# Nanobody variants against a Perkinsus olseni DCC subclass protein

The target is a protein from Perkinsus olseni annotated as an immunoglobulin superfamily DCC subclass member, possibly just one domain of it.

Target sequence: MYFFVNALVIALVAANNACNDVDKNTINGQLFPGYLWHCSKDALLAPKKLIPKCLEEGCGLTDKCAQCFGDFGQCGLSCVEQCLVKPSDPACKACMDKNNCNAPLLTCTGLSQIMPAPTKVSMQCK

Starting nanobody: EVQLVESGGGLVQPGGSLRLSCAASGFTSSLTFMGWFRQAPGQEREFVALIFVGSGVADYSDSAKGRFTISRDNAKNTVYLQMNSLKPEDTGVYFCAALDKRYFGSFDEDTLYWGQGTQVTVSS

In silico complex, binder last:
């Protein structure tokens, strides 16, 4: 417990409020949720590594901000059945909350609320 | 404990079609999904399609959507990938994969069962 708490504290400090104002404007854009869905499907084998690359290349997010979504996608692997085909299904949000995926994303990015779930995949971030 | 055997790969012209098969054998009762990944030379293995064993719900990579269809024959523990409108960029080794319920949430190369792969070459 104690060493786990220490490791968690180090990770939280390193990943707190990592998205700057430009990043946040991009994340709040209409197409971002659908583009994140696209990145997540393409990065299914290695979300922590490949989601950040997809977001950096397609959205221009800063590296530390993009890494928040890599961690989010890695956590979301526990919810592939609920989320992959229909992220807007209430079962997806319920699974992500149960696995404690959503709250760390807010802490890491500094967003005040989770992006709305997409209903359409987007091949463009902006 | 689970063995996956792919078949149906080959050489085809652009615009052509292929149907891949993957037969699962062994201790298959705990599988949660089966699917297809592909790897071109010098590239990482990428997702193509998957189907959940219980619900029969399928999903596709964005490059496959609209052109490929995954289906499952429950009686034979076999999945199929119907690939239409093939393009040169679809060239690669296609691997069947399956996930055991015990590793749900641990989606990586070490927790999936993998077949040996079948070569698909799309070239004029």
């Amino acid at each position: 417990m104690y060493f786990f708490v220490n490791a968690l504290v180090i990770a939280l400090v390193a990943a707190n409020n990592a998205c700057n104002d430009v990043d946040k404007n991009t994340i709040n854009g209409q197409l971002f949720p659908g583009y994140l869905w696209h990145c997540s499907k393409d990065a299914l084998l290695a979300p922590k590594k490949l989601i950040p690359k997809c977001l950096e290349e397609g959205c221009g997010l800063t590296d530390k901000c993009a890494q928040c979504f890599g961690d989010f996608g890695q956590c979301g692997l526990s919810c592939v059945e609920q989320c992959l085909v229909k992220p807007s299904d209430p079962a997806c949000k319920a699974c992500m909350d149960k696995n404690n995926c959503n709250a760390p994303l807010l802490t890491c990015t500094g967003l005040s609320q989770i992006m709305p779930a997409p209903t359409k995949v987007s091949m463009q971030c902006k | 404990e689970v063995q996956l055997v792919e078949s149906g790969g080959g050489l085809v012209q652009p615009g052509g079609s292929l149907r891949l098969s993957c037969a699962a054998s062994g201790f298959t009762s705990s599988l949660t999904f089966m699917g297809w990944f592909r790897q071109a030379p010098g590239q990482e293995r990428e997702f193509v399609a998957l189907i959940f064993v219980g619900s029969g719900v399928a999903d596709y990579s964005d490059s496959a959507k609209g052109r490929f269809t995954i289906s499952r024959d429950n009686a034979k523990n076999t999945v199929y990938l119907q690939m239409n409108s093939l393009k040169p960029e679809d060239t690669g080794v296609y691997f069947c994969a399956a996930l055991d319920k015990r590793y749900f949430g641990s989606f990586d190369e070490d927790t999936l069962y993998w077949g040996q792969g079948t070569q698909v070459t799309v070239s004029s």

Numbering is sequential along each chain, without an antibody scheme. The target's site combines helix residues, including His38, Lys41, Leu77, Val80, Glu81 and Leu84, with loop residues such as Leu44, Leu45 and Val85.

All structures and effects on binding described here are computed, not measured. Each candidate is made from the best design so far and compared with it.

## CDR2 and CDR3 at the hydrophobic surface

Problem: Binder Val57 rests on target Val85, and binder Phe107 on target Leu44 and Leu77. How would you describe the predicted impact of V57I/F107I on binding?

Solution: Negligible, most likely, so the starting design stays. Ile57 still meets Val85, while Ile107 only grazes target Leu44, Leu45, Leu77 and Val80. Binder Phe104 loses contact with target Glu81. Both mutations preserve hydrophobic character, which may explain the tolerance.

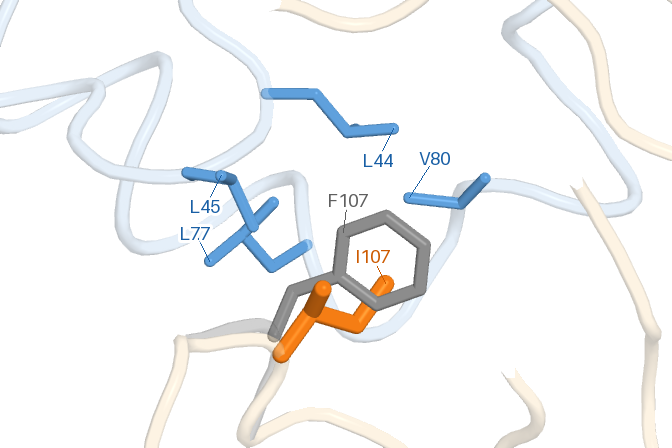
F107I beside target Leu44, Leu45, Leu77 and Val80, with the old side chain gray, the new one orange and target residues blue. The close-ups each come from a single predicted structure, whose polar contacts are dashed; a bond that most other predictions lack is treated as absent in the text.

Problem: Binder Phe52 lies against target Val80 and Glu81. With F52M, is the binder predicted to hold on any differently?

Solution: Yes, it is expected to lose hold, and Phe52 stays. The candidate cannot be placed reliably. Flexible methionine may be a poor substitute for a flat, rigid ring.

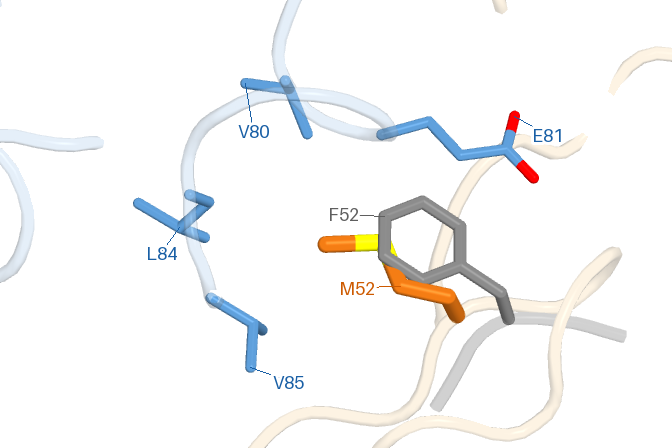
F52M with target Val80, Glu81, Leu84 and Val85.

Problem: Binder Leu50 presses on target Leu84, and binder Ala58 brushes target Val85. Is L50H/A58L a gain, a loss or neutral for binding?

Solution: A predicted loss, so neither mutation is kept. No dependable pose emerges. Histidine may be too polar for Leu84, or leucine too bulky at position 58, but their effects cannot be separated.

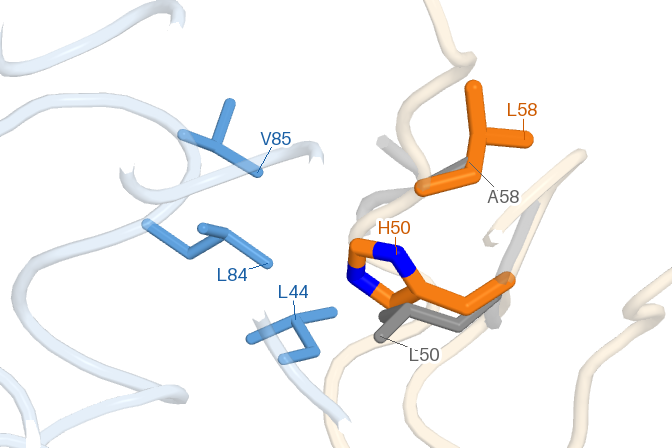
L50H/A58L with target Leu44, Leu84 and Val85.

Problem: Binder Phe52 covers target Val80 and Glu81, and binder Phe107 covers target Leu44 and Leu77. Is binding diminished with F52M/F107Y?

Solution: Yes, predicted binding is diminished, and the pair is dropped. Its placement is uncertain. F52M is already unfavorable alone, so this says little about tyrosine at 107.

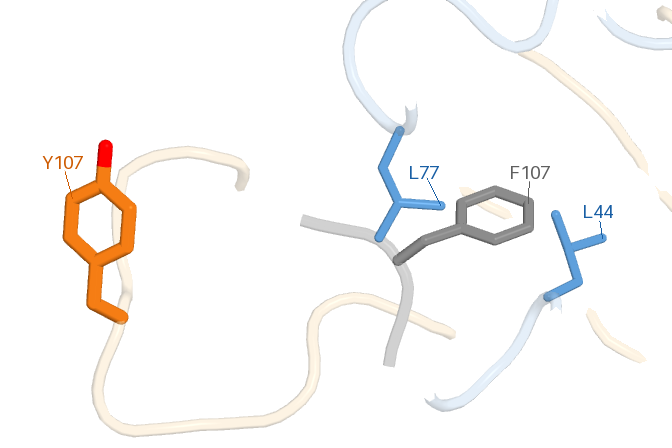
F107Y laid onto the earlier pose, with target Leu44 and Leu77.

Problem: F52N puts a small amide in place of the binder ring on target Val80 and Glu81. What is the expected impact on binding?

Solution: Negative, most likely, so Phe52 remains. There is no trustworthy pose, but polar asparagine probably covers valine poorly.

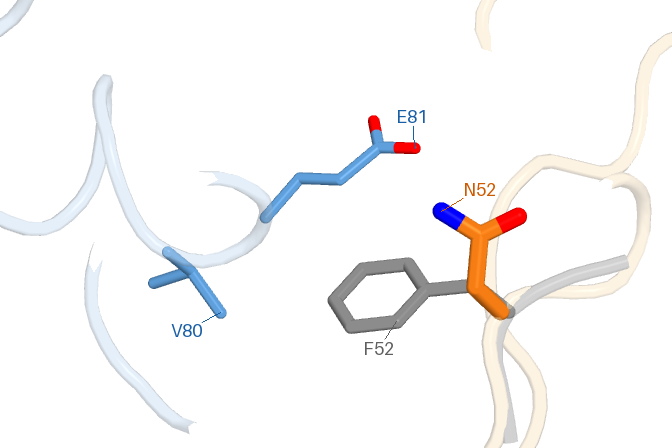
F52N laid onto the earlier pose, with target Val80 and Glu81.

Problem: Binder Leu99, in CDR3, makes no consistent target contact. Does L99R change how the binder holds on?

Solution: Not really; the prediction is about the same, and Leu99 stays. Arg99 finds no steady partner either. Binder Asp62 loses its salt bridge to target Lys41, and binder Phe104 its contact with target Glu81, apparently at little cost.

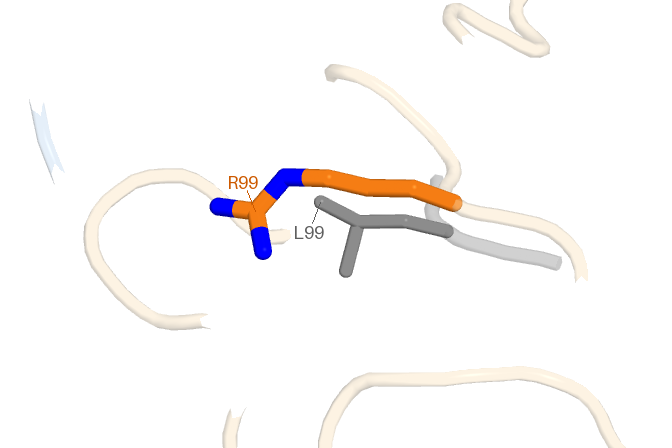
L99R, with no target residue near enough to draw.

Problem: F52D places a carboxylate where the binder's ring meets target Val80 and Glu81. Would you label it gain, loss or neutral?

Solution: A predicted loss, and it is set aside. The binding geometry is unresolved. Aspartate might repel Glu81, but losing the ring is the simpler explanation, since uncharged methionine and asparagine also fare worse.

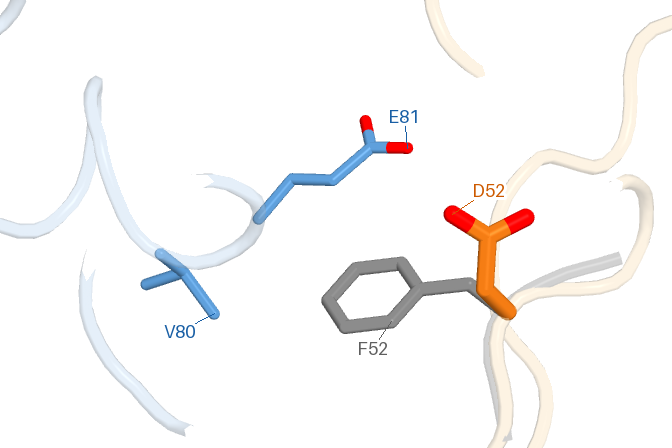
F52D laid onto the earlier pose, with target Val80 and Glu81.

## CDR1 and CDR3

Problem: Binder Thr32, in CDR1, has no lasting contact with the target. Is binding diminished with T32Y?

Solution: No; predicted binding is greatly enhanced, and this becomes the best design so far. Tyr32 lies against target Glu81 and hydrogen bonds to it. Binder Ser55 also gains a hydrogen bond to Glu81, while binder Phe104 leaves that residue. Tyrosine probably carries a hydroxyl to a carboxylate that threonine cannot reach.

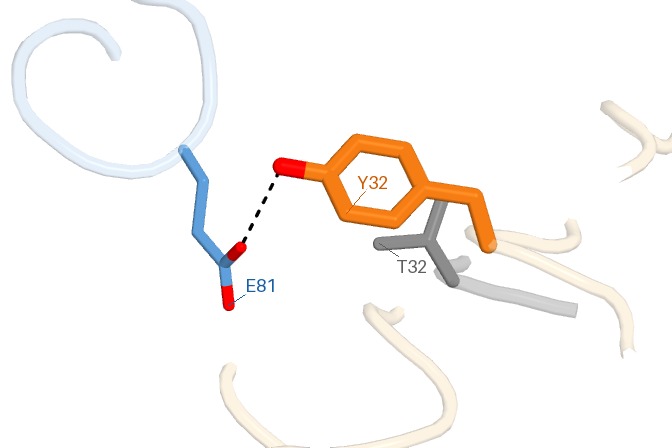
T32Y with target Glu81.

Problem: Binder Tyr32 bonds to target Glu81, while binder Lys101 has no steady target partner. How would you describe the predicted impact of Y32L/K101T?

Solution: Negative, most likely, so both are dropped. Leu32 only skims Glu81. Binder Ser55 loses its hydrogen bond, and binder Asp59 its salt bridge to target Lys41. Losing tyrosine is the likelier cause, though this pair does not isolate it.

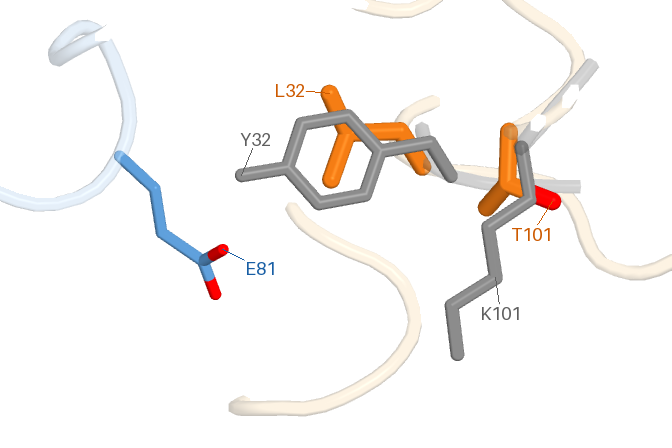
Y32L/K101T with target Glu81.

Problem: Binder Asp108, in CDR3, just reaches target Leu45. If we swap in D108S, does the binder hold on differently?

Solution: Not really; modelled binding is much as before, and Asp108 stays. Serine touches Leu45 just as lightly, suggesting that this charge contributes little.

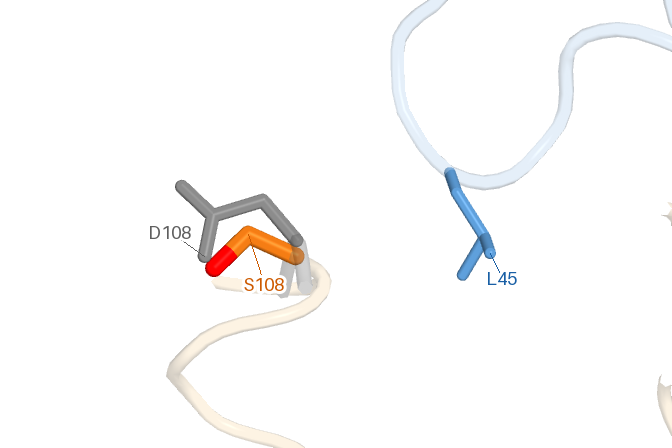
D108S with target Leu45.

Problem: Binder Phe104 now rests on target Ser78, and binder Phe107 on target Leu44 and Leu77. Is F104K/F107I a gain, a loss or neutral?

Solution: A predicted gain, and both mutations join T32Y in the best design so far. Ile107 nestles against target Leu44, Leu77 and now Val80, while Lys104 only grazes Leu77 and Ser78. Binder Phe47 loses a contact with target Lys41. Branched isoleucine may fit this aliphatic patch well, and lysine may suit its edge. Neither earns sole credit, especially as F107I brings no gain in the earlier pairing with V57I.

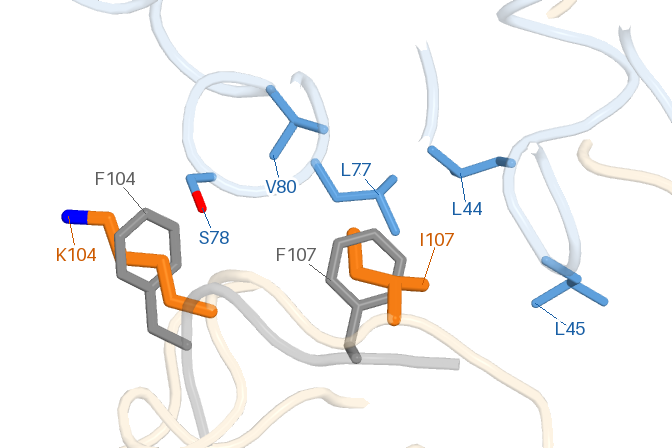
F104K/F107I with target Leu44, Leu45, Leu77, Ser78 and Val80.

## Around target Val80 and Glu81

Problem: Binder Tyr32 still leans on target Glu81 and hydrogen bonds to it. Is binding diminished with Y32L alone?

Solution: Yes, it is predicted to weaken, so Tyr32 stays. Leu32 makes only glancing contact with target Val80 and Glu81. Binder Ser55 again loses its hydrogen bond, and binder Asp62 loses both its salt bridge to target Lys41 and its packing on target Val121. Leucine's side chain cannot hydrogen bond, and the wider losses suggest that tyrosine also steadies the interface.

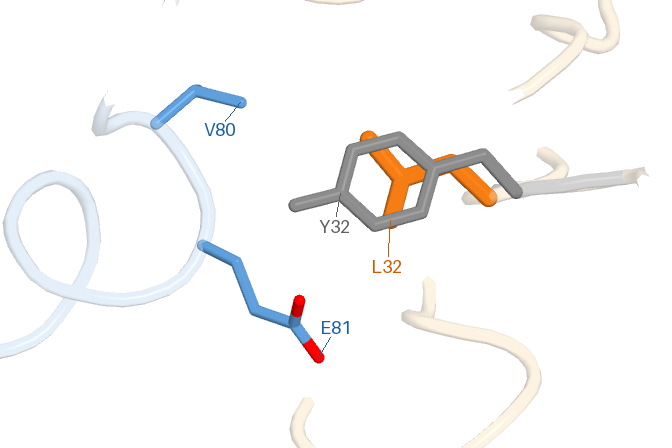
Y32L with target Val80 and Glu81.

Problem: Binder Phe52 sits on target Val80 and Glu81, and binder Gly105 brushes target Gln74, Leu77 and Ser78. What impact is predicted for F52L/G105N?

Solution: Strongly negative, most likely, and neither is kept. No reliable pose explains it. Removing the ring fits the earlier losses at 52, but replacing glycine could also crowd or strain CDR3.

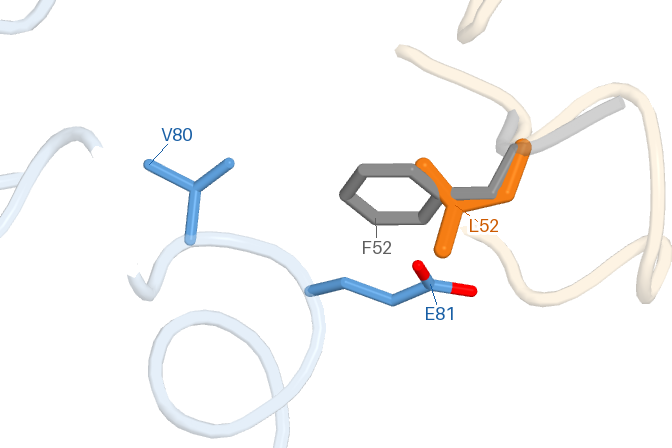
F52L laid onto the earlier pose, with target Val80 and Glu81.

Problem: Binder Tyr32 bonds to target Glu81. Binder Asp59, in CDR2, forms a salt bridge with target Lys41 and touches Leu84 and Val85. Does Y32W/D59R alter the binder's hold?

Solution: Yes, it is predicted to loosen, and the pair is dropped. Trp32 lies on target Ser78 and Val80 without the Glu81 bond. Arg59 still touches Leu84 and Val85, but trades the salt bridge for a hydrogen bond to Glu81's backbone.

Binder Phe47 gains contact with target Leu84, and binder Gly105 a backbone bond to target Ser78. However, binder Leu50 and Val57 lose their packing, and binder Tyr60 its backbone bond to Lys41. The missing hydroxyl, the positive charge near Lys41, or both may be responsible.

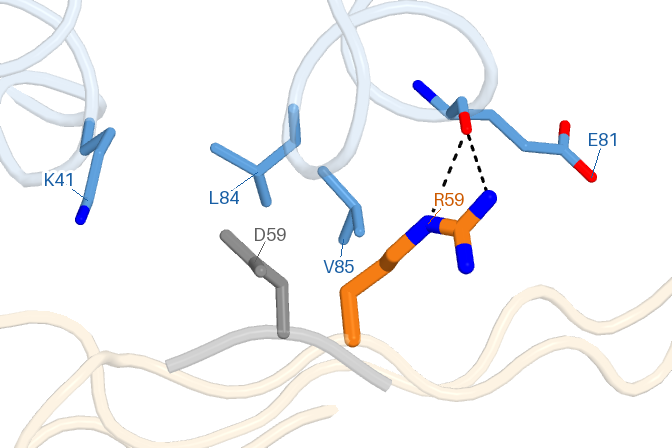
D59R with target Lys41, Glu81, Leu84 and Val85.

Problem: Binder Ser29, in CDR1, has no regular target contact, while binder Ser55 hydrogen bonds to target Glu81. How would you label S29F/S55G: gain, loss or neutral?

Solution: A large predicted loss, so both serines stay. The complex is too uncertain to interpret. Glycine removes a hydroxyl and may loosen CDR2, though a bulky Phe29 could also disturb CDR1.

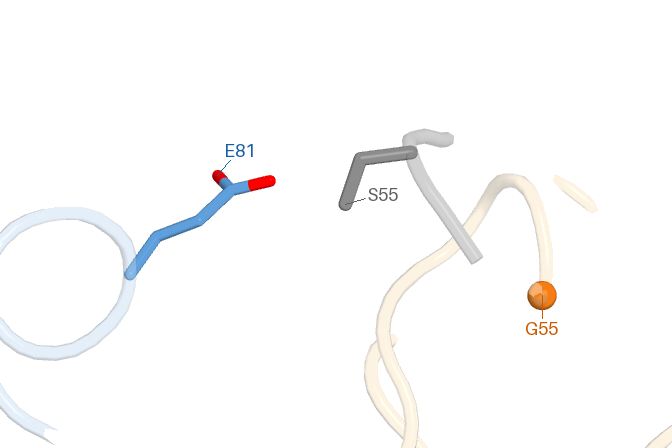
S55G laid onto the earlier pose, with target Glu81.

Problem: Binder Tyr32 bonds to target Glu81, and binder Phe52 lies across target Val80 and Glu81. Is binding diminished with Y32N/F52N?

Solution: Yes, predicted binding falls sharply, and neither is kept. No convincing pose is found. Short amides probably supply neither the reach nor the packing surface of the rings.

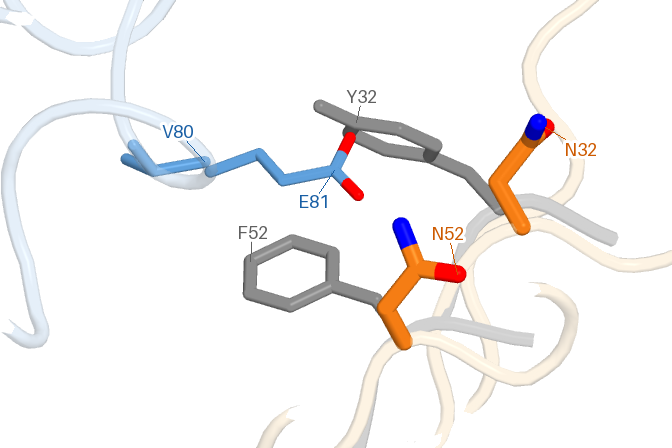
Y32N/F52N laid onto the earlier pose, with target Val80 and Glu81.

## The whole interface

The best design overall carries T32Y/F104K/F107I. It is predicted to bind far better than the start, with moderate confidence in the modelled interface.

Final sequence: EVQLVESGGGLVQPGGSLRLSCAASGFTSSLYFMGWFRQAPGQEREFVALIFVGSGVADYSDSAKGRFTISRDNAKNTVYLQMNSLKPEDTGVYFCAALDKRYKGSIDEDTLYWGQGTQVTVSS

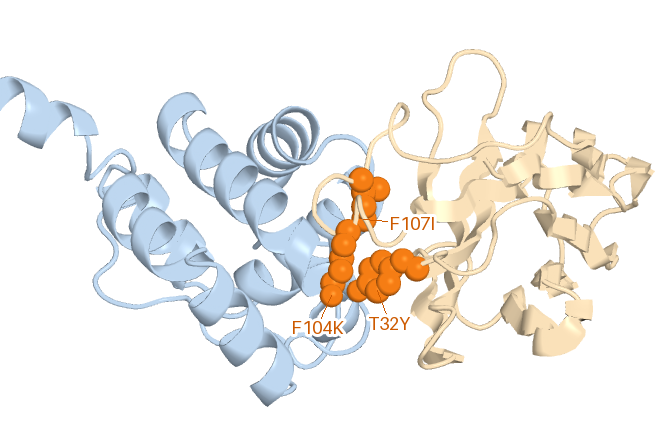
The final complex, with the target pale blue, the binder pale orange and the T32Y/F104K/F107I side chains as orange spheres.

The predictions favor a binder that surrounds target Glu81 with hydrogen bond donors and rings: tyrosine at 32, serine at 55, and phenylalanine at 52, which also covers Val80. Hydrophobic binder side chains meet the nonpolar surface, with Ile107 on target Leu44, Leu77 and Val80, Leu50 on Leu84, and Val57 on Val85. Ile107 is favored together with Lys104.

The binder's framework adds Phe47 on target Leu44, and Phe37 and Trp114 on target Leu45. Binder Asp59, Asp62 and the Tyr60 backbone engage target Lys41, with Asp62 also bonding to target His38.

The predictions argue against methionine or small polar residues at binder position 52, and against leucine at 32. Histidine at 50, glycine at 55 and arginine at 59 also warrant caution, though each appears only alongside another mutation.